# Minibinder design against a DUF1499 domain-containing protein

The target was a DUF1499 domain-containing protein from a Planctomycetota bacterium.

Target sequence: MGCSTSDSEEHPGLKPVRVPIRRESVFEEAKNLASELPGWRVVRADEREFVIVCERAGGMLAPASTVTIRVEGPEGLPSATVHCSSESRGGLFARDRQNVLEFMTPFRRRVC

Starting binder: QSARRRRFFREYLESMVAVLAREEGVSPAEGEAFLREIERDPDARIIESEWPRYPAGRLNPRLREKFRAFVRRRRR

Here is the predicted structure of the unmutated complex.
């Protein structure tokens, strides 16, 4: 159980973000945003693989979750694609879709 | 936010001018000269307004034409 951005998603907010920006610059903006989200903690930011791993604390009935942000793009060109996925540790009330939207919505505003 | 957008657009210009310089067989120094010229060109605002239409790093045709005209002027 979980949620990932995908081109096949009907909801525009769950599609990947594609921008004419170098992947290094996009990664830095993704890291900055992830560091600002309330209740999110950046566990790892890998500048070589362009992956950010975050933990989101659980709530009263909501499980803790791991949110992974990936930036893909060709080296040296202003072209990047951003994916976000969330997986929860068990939980009948998993917030994985909400987690993806909480990152992707403000992120789209920053880079588009 | 405006500063962020301008920074990203400048990166796009630098990357695409490097591509154009390679295509036209001119030096990186010629590319830098063009970047200084386009900065003052009124058409840069049009290119910037069209920038979101090129999310796959595709070359804006106005930018290509400006670059080719620049190269032609310098070959005389």
């Amino acid at each position: 159980m979980g949620c990932s951005t995908s081109d096949s998603e009907e909801h525009p907010g769950l599609k990947p973000v594609r921008v004419p920006i170098r992947r290094e610059s996009v990664f830095e903006e993704a890291k900055n945003l992830a560091s600002e989200l309330p209740g999110w903690r950046v566990v790892r930011a890998d500048e070589r693989e362009f992956v950010i791993v975050c933990e989101r604390a659980g709530g009263m009935l909501a499980p803790a979750s791991t949110v992974t942000i990936r930036v893909e793009g060709p080296e040296g060109l202003p072209s990047a694609t951003v994916h976000c996925s969330s997986e929860s540790r068990g939980g009948l009330f998993a917030r994985d879709r909400q987690n993806v939207l909480e990152f992707m919505t403000p992120f789209r505003r920053r880079v588009c | 936010q405006s500063a962020r957008r301008r920074r990203f657009f400048r990166e796009y210009l630098e990357s695409m001018v490097a591509v154009l310089a390679r295509e036209e067989g001119v030096s990186p120094a010629e590319g830098e000269a063009f970047l200084r010229e386009i900065e003052r060109d009124p058409d840069a605002r049009i290119i910037e307004s069209e920038w979101p239409r090129y999310p796959a790093g595709r070359l804006n045709p106005r930018l290509r034409e400006k670059f080719r005209a620049f190269v032609r002027r310098r070959r005389r």

None of these binders was made or assayed; their structures and binding effects are all predictions.

## Helix 1 and the loop after helix 3

The first design put F8->L/Y12->L into helix 1 and was predicted to weaken binding greatly relative to the parent, meaning the best design so far (here the starting binder). Binder F8 had rested against target I21, S25 and E29, and binder Y12 against target P78. With two leucines, the binder could not be placed reliably. The smaller side chains may have covered these surfaces less well than the rings, and both were discarded.

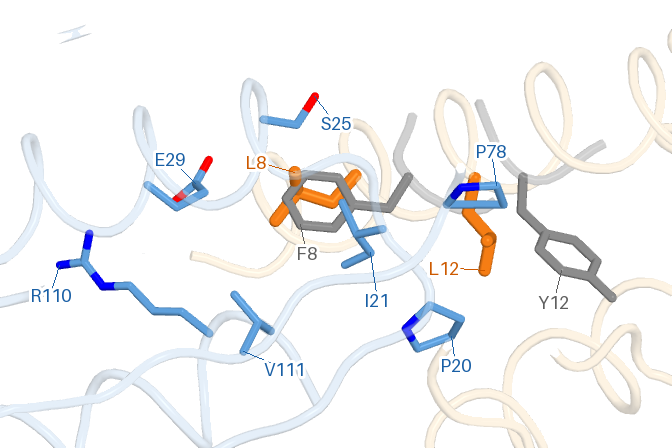
F8->L/Y12->L with target P20, I21, S25, E29 and P78; old side chains are gray, new ones orange and target residues blue. Here and below, any dashes link polar atoms that lie close in one sampled model; the discussion ignores those that don't recur across predictions.

Binder F8->L/V19->I was also predicted to weaken binding sharply, and was dropped. Its position on the target was uncertain. Binder V19 had made no consistent target contact, so the loss of the F8 ring was the likelier cause, although isoleucine could have disturbed the binder's own helix.

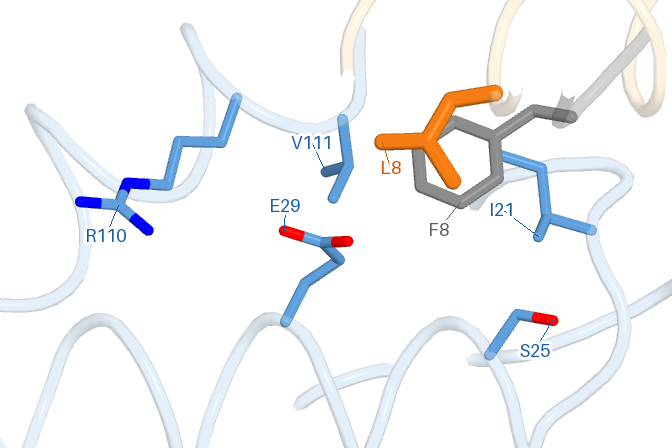
F8->L with target I21, S25, E29, R110 and V111.

G57->Y, in the loop after helix 3, left predicted binding about the same, and the parent stayed. The glycine had only grazed target P78 and S79, and tyrosine found no lasting partner. Binder A56 gained contact with target P78 while binder P55 lost target V19, changes that may have offset each other.

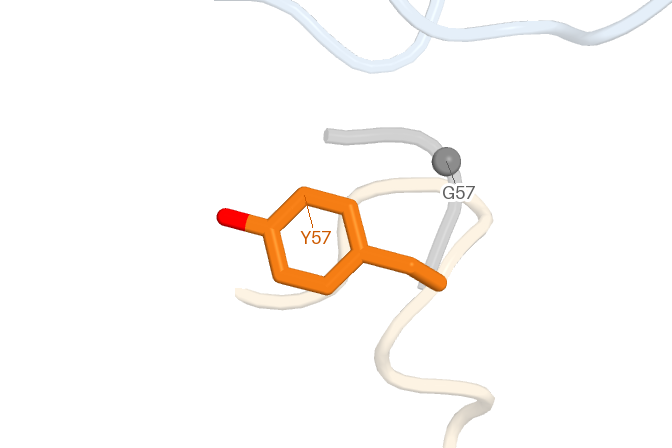
G57->Y, with the old binder laid onto the new pose and no target residue near enough to draw.

R4->H/F8->A/A56->I was predicted to weaken binding severely and was not kept. In the parent, R4 lay against target E29 and R110 and formed a salt bridge with E29, F8 covered the patch around target I21, and A56 brushed target P78 and S79. No dependable complex emerged. Histidine is shorter than arginine and mostly uncharged, and alanine lacks the ring, so neighbouring anchors may have been lost together.

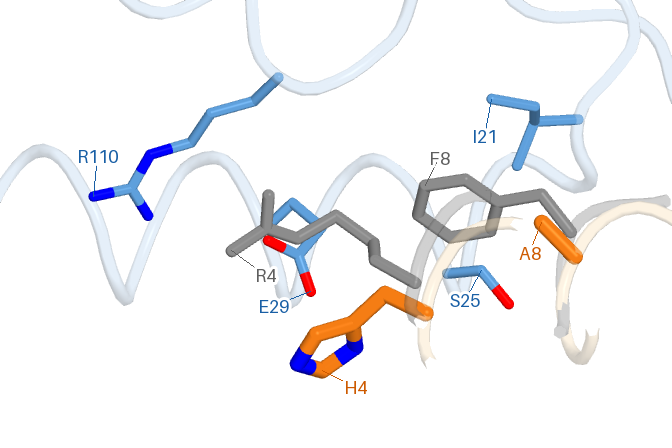
R4->H/F8->A laid onto the parent's pose, with target I21, S25, E29 and R110.

## The face toward target P20, I21 and R22

With F8->Y/W51->R, predicted binding hardly moved, and the parent was retained. Binder Y8 kept target I21, reached V111 and hydrogen-bonded to E29, in place of the old packing against S25 and E29. In helix 3, binder W51 had covered target P20 and I21, whereas arginine met only P20. Binder A56 gained target L77, but binder R7 lost its salt bridge to target E29 and binder P55 lost target V19. The result suggested that position 8 could accept another aromatic ring.

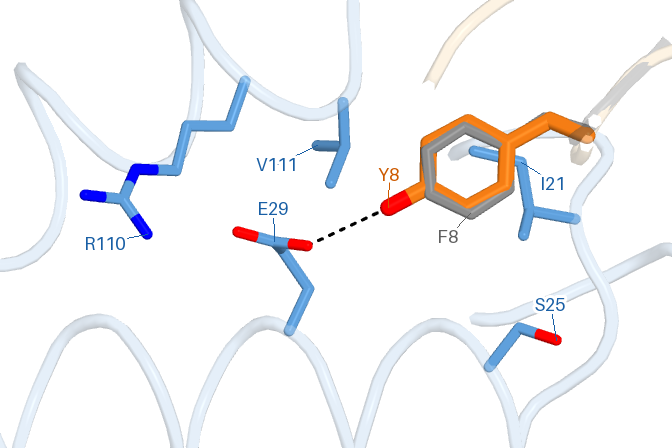
F8->Y with target I21, S25, E29, R110 and V111.

The pair E11->D/W51->Y was predicted to weaken binding and was set aside. Binder E11 had lain along target R22 and hydrogen-bonded to target S25, while binder W51 had met target P20 and I21. The new contacts could not be read with confidence. Aspartate kept the charge with less reach, and tyrosine offered a smaller ring, so either might have fallen short of its partners.

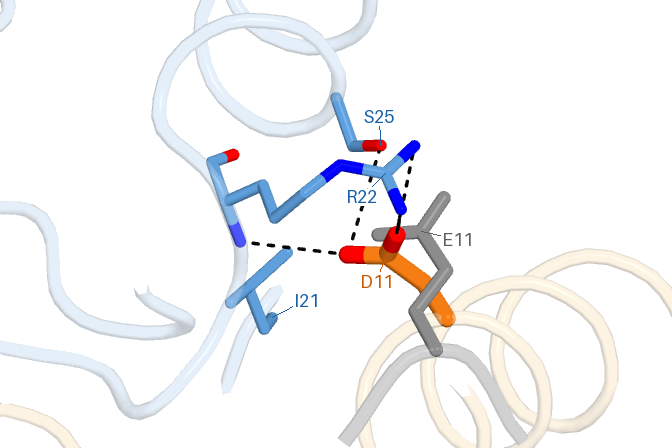
E11->D with target I21, R22 and S25.

Together, F8->M/E11->R/Y12->F were predicted to weaken binding greatly, and none was adopted. The parent's contacts at these positions, with target I21, R22, S25, E29 and P78, gave way to an ill-defined complex. Arginine at position 11 would have brought a positive charge beside target R22, but that possible repulsion could not be separated from the loss of the binder's F8 ring and Y12 hydroxyl.

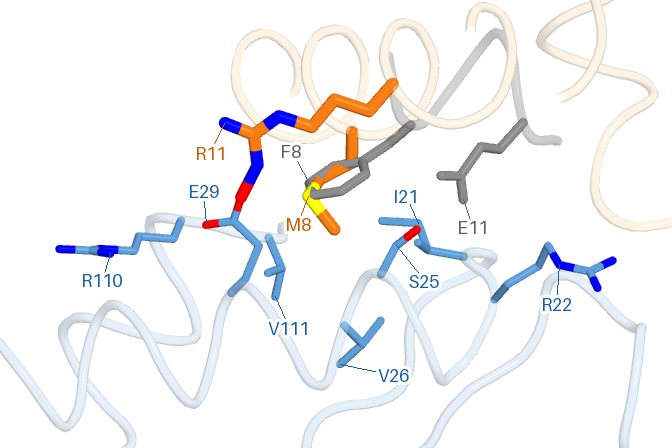
F8->M/E11->R with target I21, R22, S25, V26 and E29.

## The flanks near target S79 and E29

G57->W made no appreciable difference to predicted binding and was not carried forward. Where glycine had skimmed target P78 and S79, tryptophan skimmed only S79. Binder Y12 gained target P20, and binder P55 lost target V19. Like tyrosine before it, the large ring apparently found little to cover.

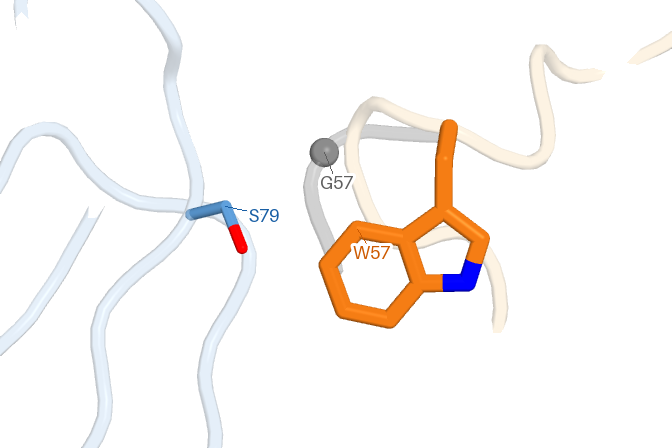
G57->W beside target S79, with the old binder laid onto the new pose.

R4->Y/R7->M was predicted to weaken binding substantially, leaving the parent in place. Both binder arginines had formed salt bridges with target E29, and without them no convincing placement was found. The design removed the like-charge pairing of binder R4 with target R110, but any relief was probably outweighed by leaving E29 without either positive partner.

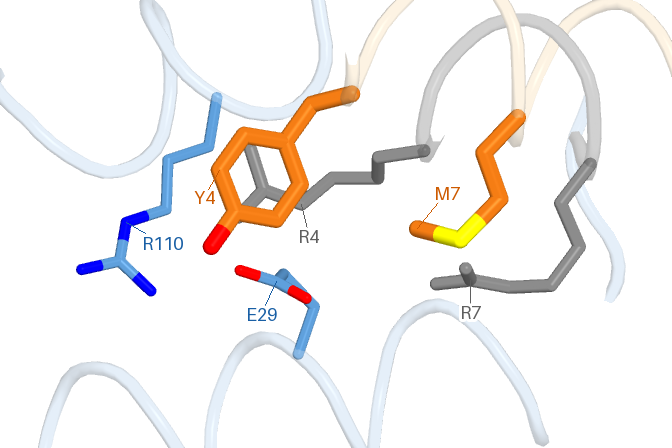
R4->Y/R7->M with target E29 and R110.

The loop replacement R58->E was predicted to strengthen binding greatly, and this design became the parent. Neither arginine nor glutamate held a steady contact with the target, so direct contacts did not explain the gain. Reversing a charge on this arginine-rich binder may have eased longer-range repulsion from target arginines such as R18 and R22, or changed the loop's preferred shape.

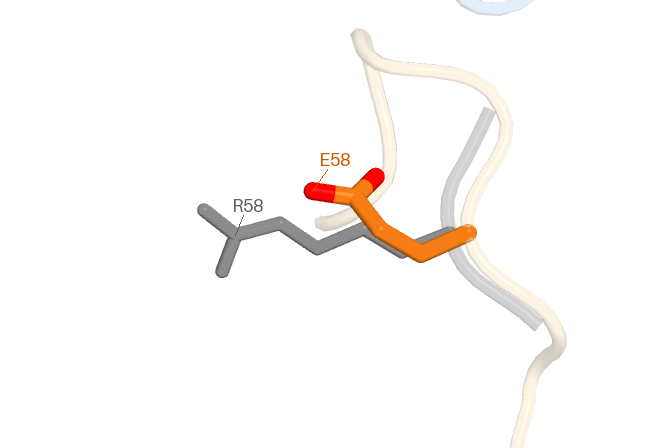
R58->E, with no target residue near enough to draw.

## Target R22 and the strand at R18 and V19

S15->D/W51->R/R76->Q was predicted to strengthen binding, and all three replacements joined E58 in the parent. Binder S15 had touched target P78; aspartate kept that contact and added packing and a salt bridge with target R22. Binder E11 and E14 also gained salt bridges to that arginine, surrounding it with acidic side chains from helix 1.

Binder R51 retained tryptophan's contact with target P20 and its hydrogen bond to the P20 backbone, but lost I21. Binder position 76 had no regular partner before or after, and binder F8 and P55 lost target V111 and V19, respectively. The acidic cluster was a plausible source of the gain, though S15->D was never tried alone.

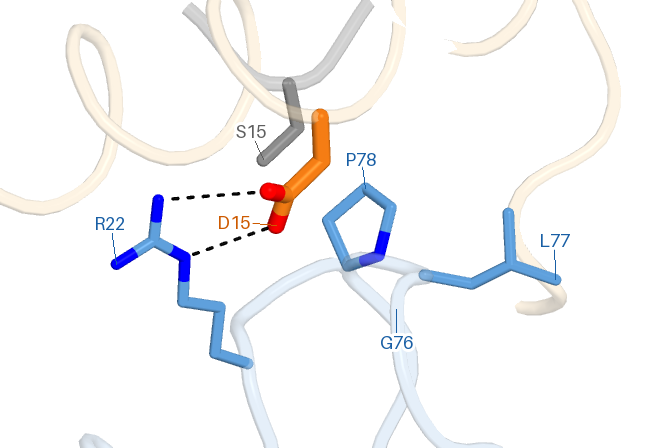
S15->D with target R22, G76, L77 and P78.

In the loop, P55->L/L59->M was predicted to strengthen binding further and gave the next parent. Binder P55 had by then a backbone hydrogen bond to target S79. Leucine preserved it and also settled against target R18, V19 and P20, while position 59 remained without a stable target contact. Binder F8 lost target S25, and binder D15 lost its packing against target R22 but kept the salt bridge. Leucine's nonpolar reach toward the strand probably helped, although a contribution from M59 could not be excluded.

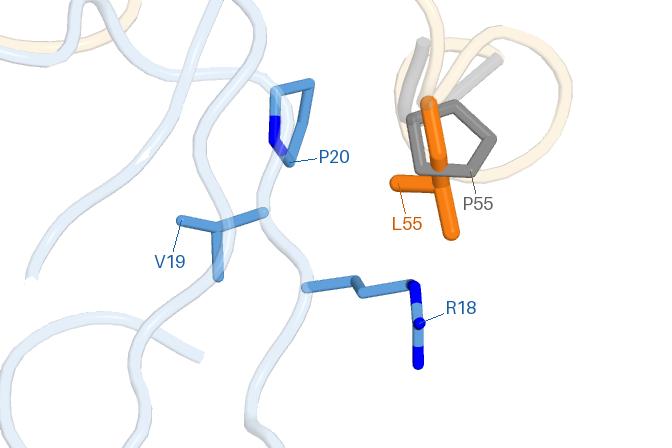
P55->L with target R18, V19 and P20.

## Binder positions 8 and 55 and their neighbours

Predicted binding was essentially unchanged by F8->W, so phenylalanine stayed. Tryptophan kept target I21 and E29 and added V111. Binder R5 gained a hydrogen bond to the backbone of target R110, and binder D15 again lay against target R22. In exchange, binder R4 lost its packing with target R110, and binder R7 its salt bridge to target E29. The larger ring seemed to fit but merely traded contacts.

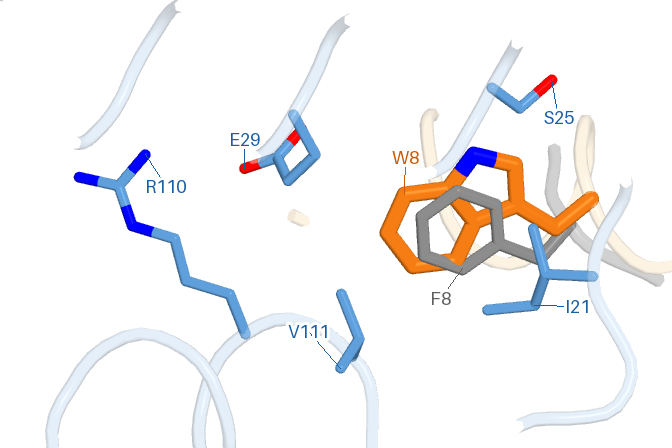
F8->W with target I21, S25, E29, R110 and V111.

F8->Q/D15->E/L55->M was predicted to weaken binding sharply and was discarded. In the parent, F8 met target I21 and E29, D15 met target R22 and P78, and L55 lay across target R18 to P20. The design had no trustworthy bound arrangement. Polar glutamine may have suited target I21 poorly, though the longer acid and the more flexible methionine could also have mattered.

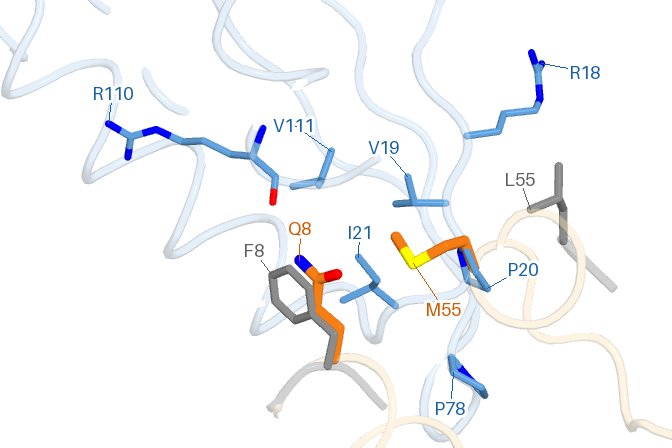
F8->Q/L55->M laid onto the parent's pose, with target R18, V19, P20, I21 and V111.

Near the start of helix 1, R4->Q/R5->W was predicted to weaken binding by a wide margin, and the parent stood. Binder R4 had paired with target E29 and leaned on R110, whereas binder R5 had only a glancing contact with target C112. Where the new side chains sat remained uncertain. Loss of the salt bridge would fit the histidine and tyrosine designs at position 4 too, but each included other replacements.

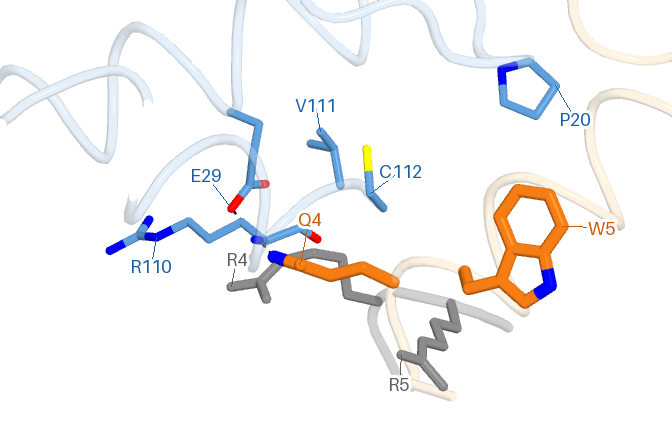
R4->Q/R5->W with target P20, E29, R110, V111 and C112.

The design carrying R7->V/F8->L was predicted to weaken binding greatly and was not retained. Valine lost the salt bridge to target E29 and found no other steady contact, while leucine kept target I21 but no longer reached E29. Binder R4 also drew away from target R110, and binder R51 lost its hydrogen bond to the backbone of target P20. This suggested that touching I21 was not enough when the hold on E29 was reduced.

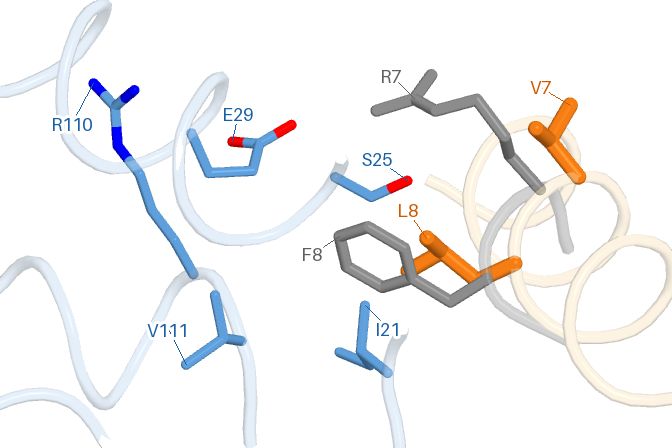
R7->V/F8->L with target I21, S25, E29, R110 and V111.

F8->M/R51->Y/L55->V was likewise predicted to weaken binding severely, and was dropped. The parent's residues had engaged the target from R18 to I21, along with E29 and S79, but the design could not be positioned with any certainty. It removed the ring at position 8, exchanged the side chain bonded to target P20 and shortened the one facing the strand. Any of these could have contributed.

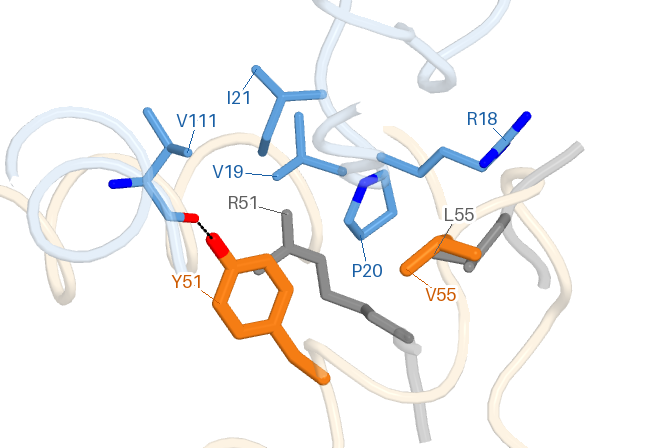
R51->Y/L55->V laid onto the parent's pose, with target R18, V19, P20, I21 and V111.

On its own, L55->E was predicted to weaken binding greatly, so leucine stayed. Glutamate held neither the packing against target R18, V19 and P20 nor the backbone hydrogen bond to target S79. It formed no lasting salt bridge with R18 either, suggesting that this patch favored nonpolar contact despite its positive charge.

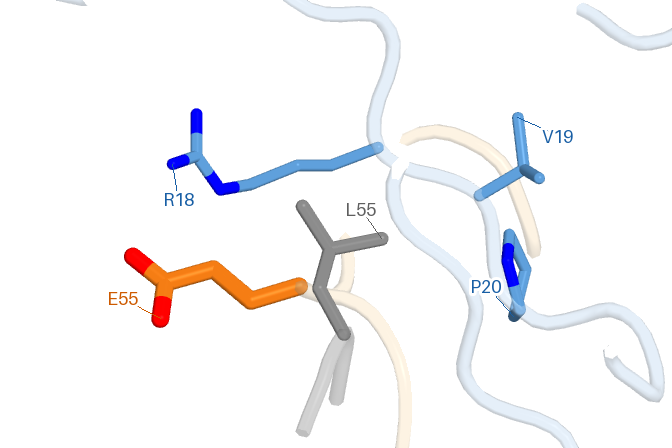
L55->E with target R18, V19 and P20.

## The interface as a whole

The best design overall carried S15->D/W51->R/P55->L/R58->E/L59->M/R76->Q. It was predicted to bind far more strongly than the starting binder, and its interface was modelled with confidence.

Final binder: QSARRRRFFREYLEDMVAVLAREEGVSPAEGEAFLREIERDPDARIIESERPRYLAGEMNPRLREKFRAFVRRRRQ

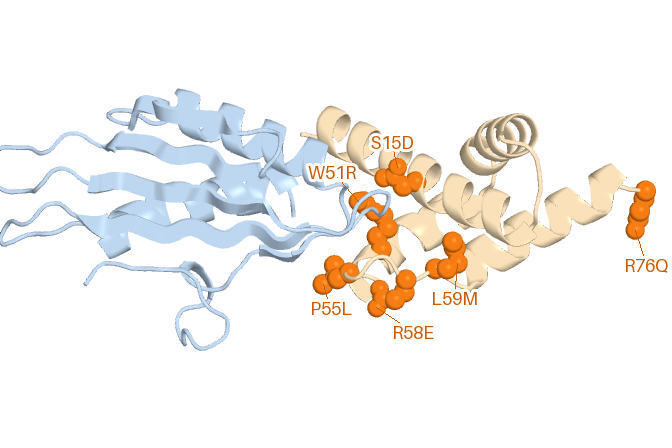
The final complex, with the target pale blue, the binder pale orange and side chains that differ from the start as orange spheres.

On binder helix 1, the predictions favored an aromatic ring at position 8 against target I21 and E29, with arginines at 4 and 7 pairing with E29. Tyrosine and tryptophan appeared tolerable at 8 but offered no gain over phenylalanine. Further along, the favored arrangement had acidic residues at 11, 14 and 15 around target R22, with binder Y12, D15 and M16 against target P78.

Beyond that helix, the predictions favored leucine at binder position 55 across target R18, V19 and P20, and a residue at 51 able to lie against P20 and hydrogen-bond to its backbone, as arginine and tryptophan both did. They strongly favored glutamate over arginine at 58, even without a direct contact.

The clearest single replacement to avoid was glutamate at 55. Every design that replaced binder R4, R7 or E11, put a nonaromatic residue at 8 or put tyrosine at 51 was also predicted to weaken binding, though those changes always came with others. Large rings at 57 brought no predicted benefit.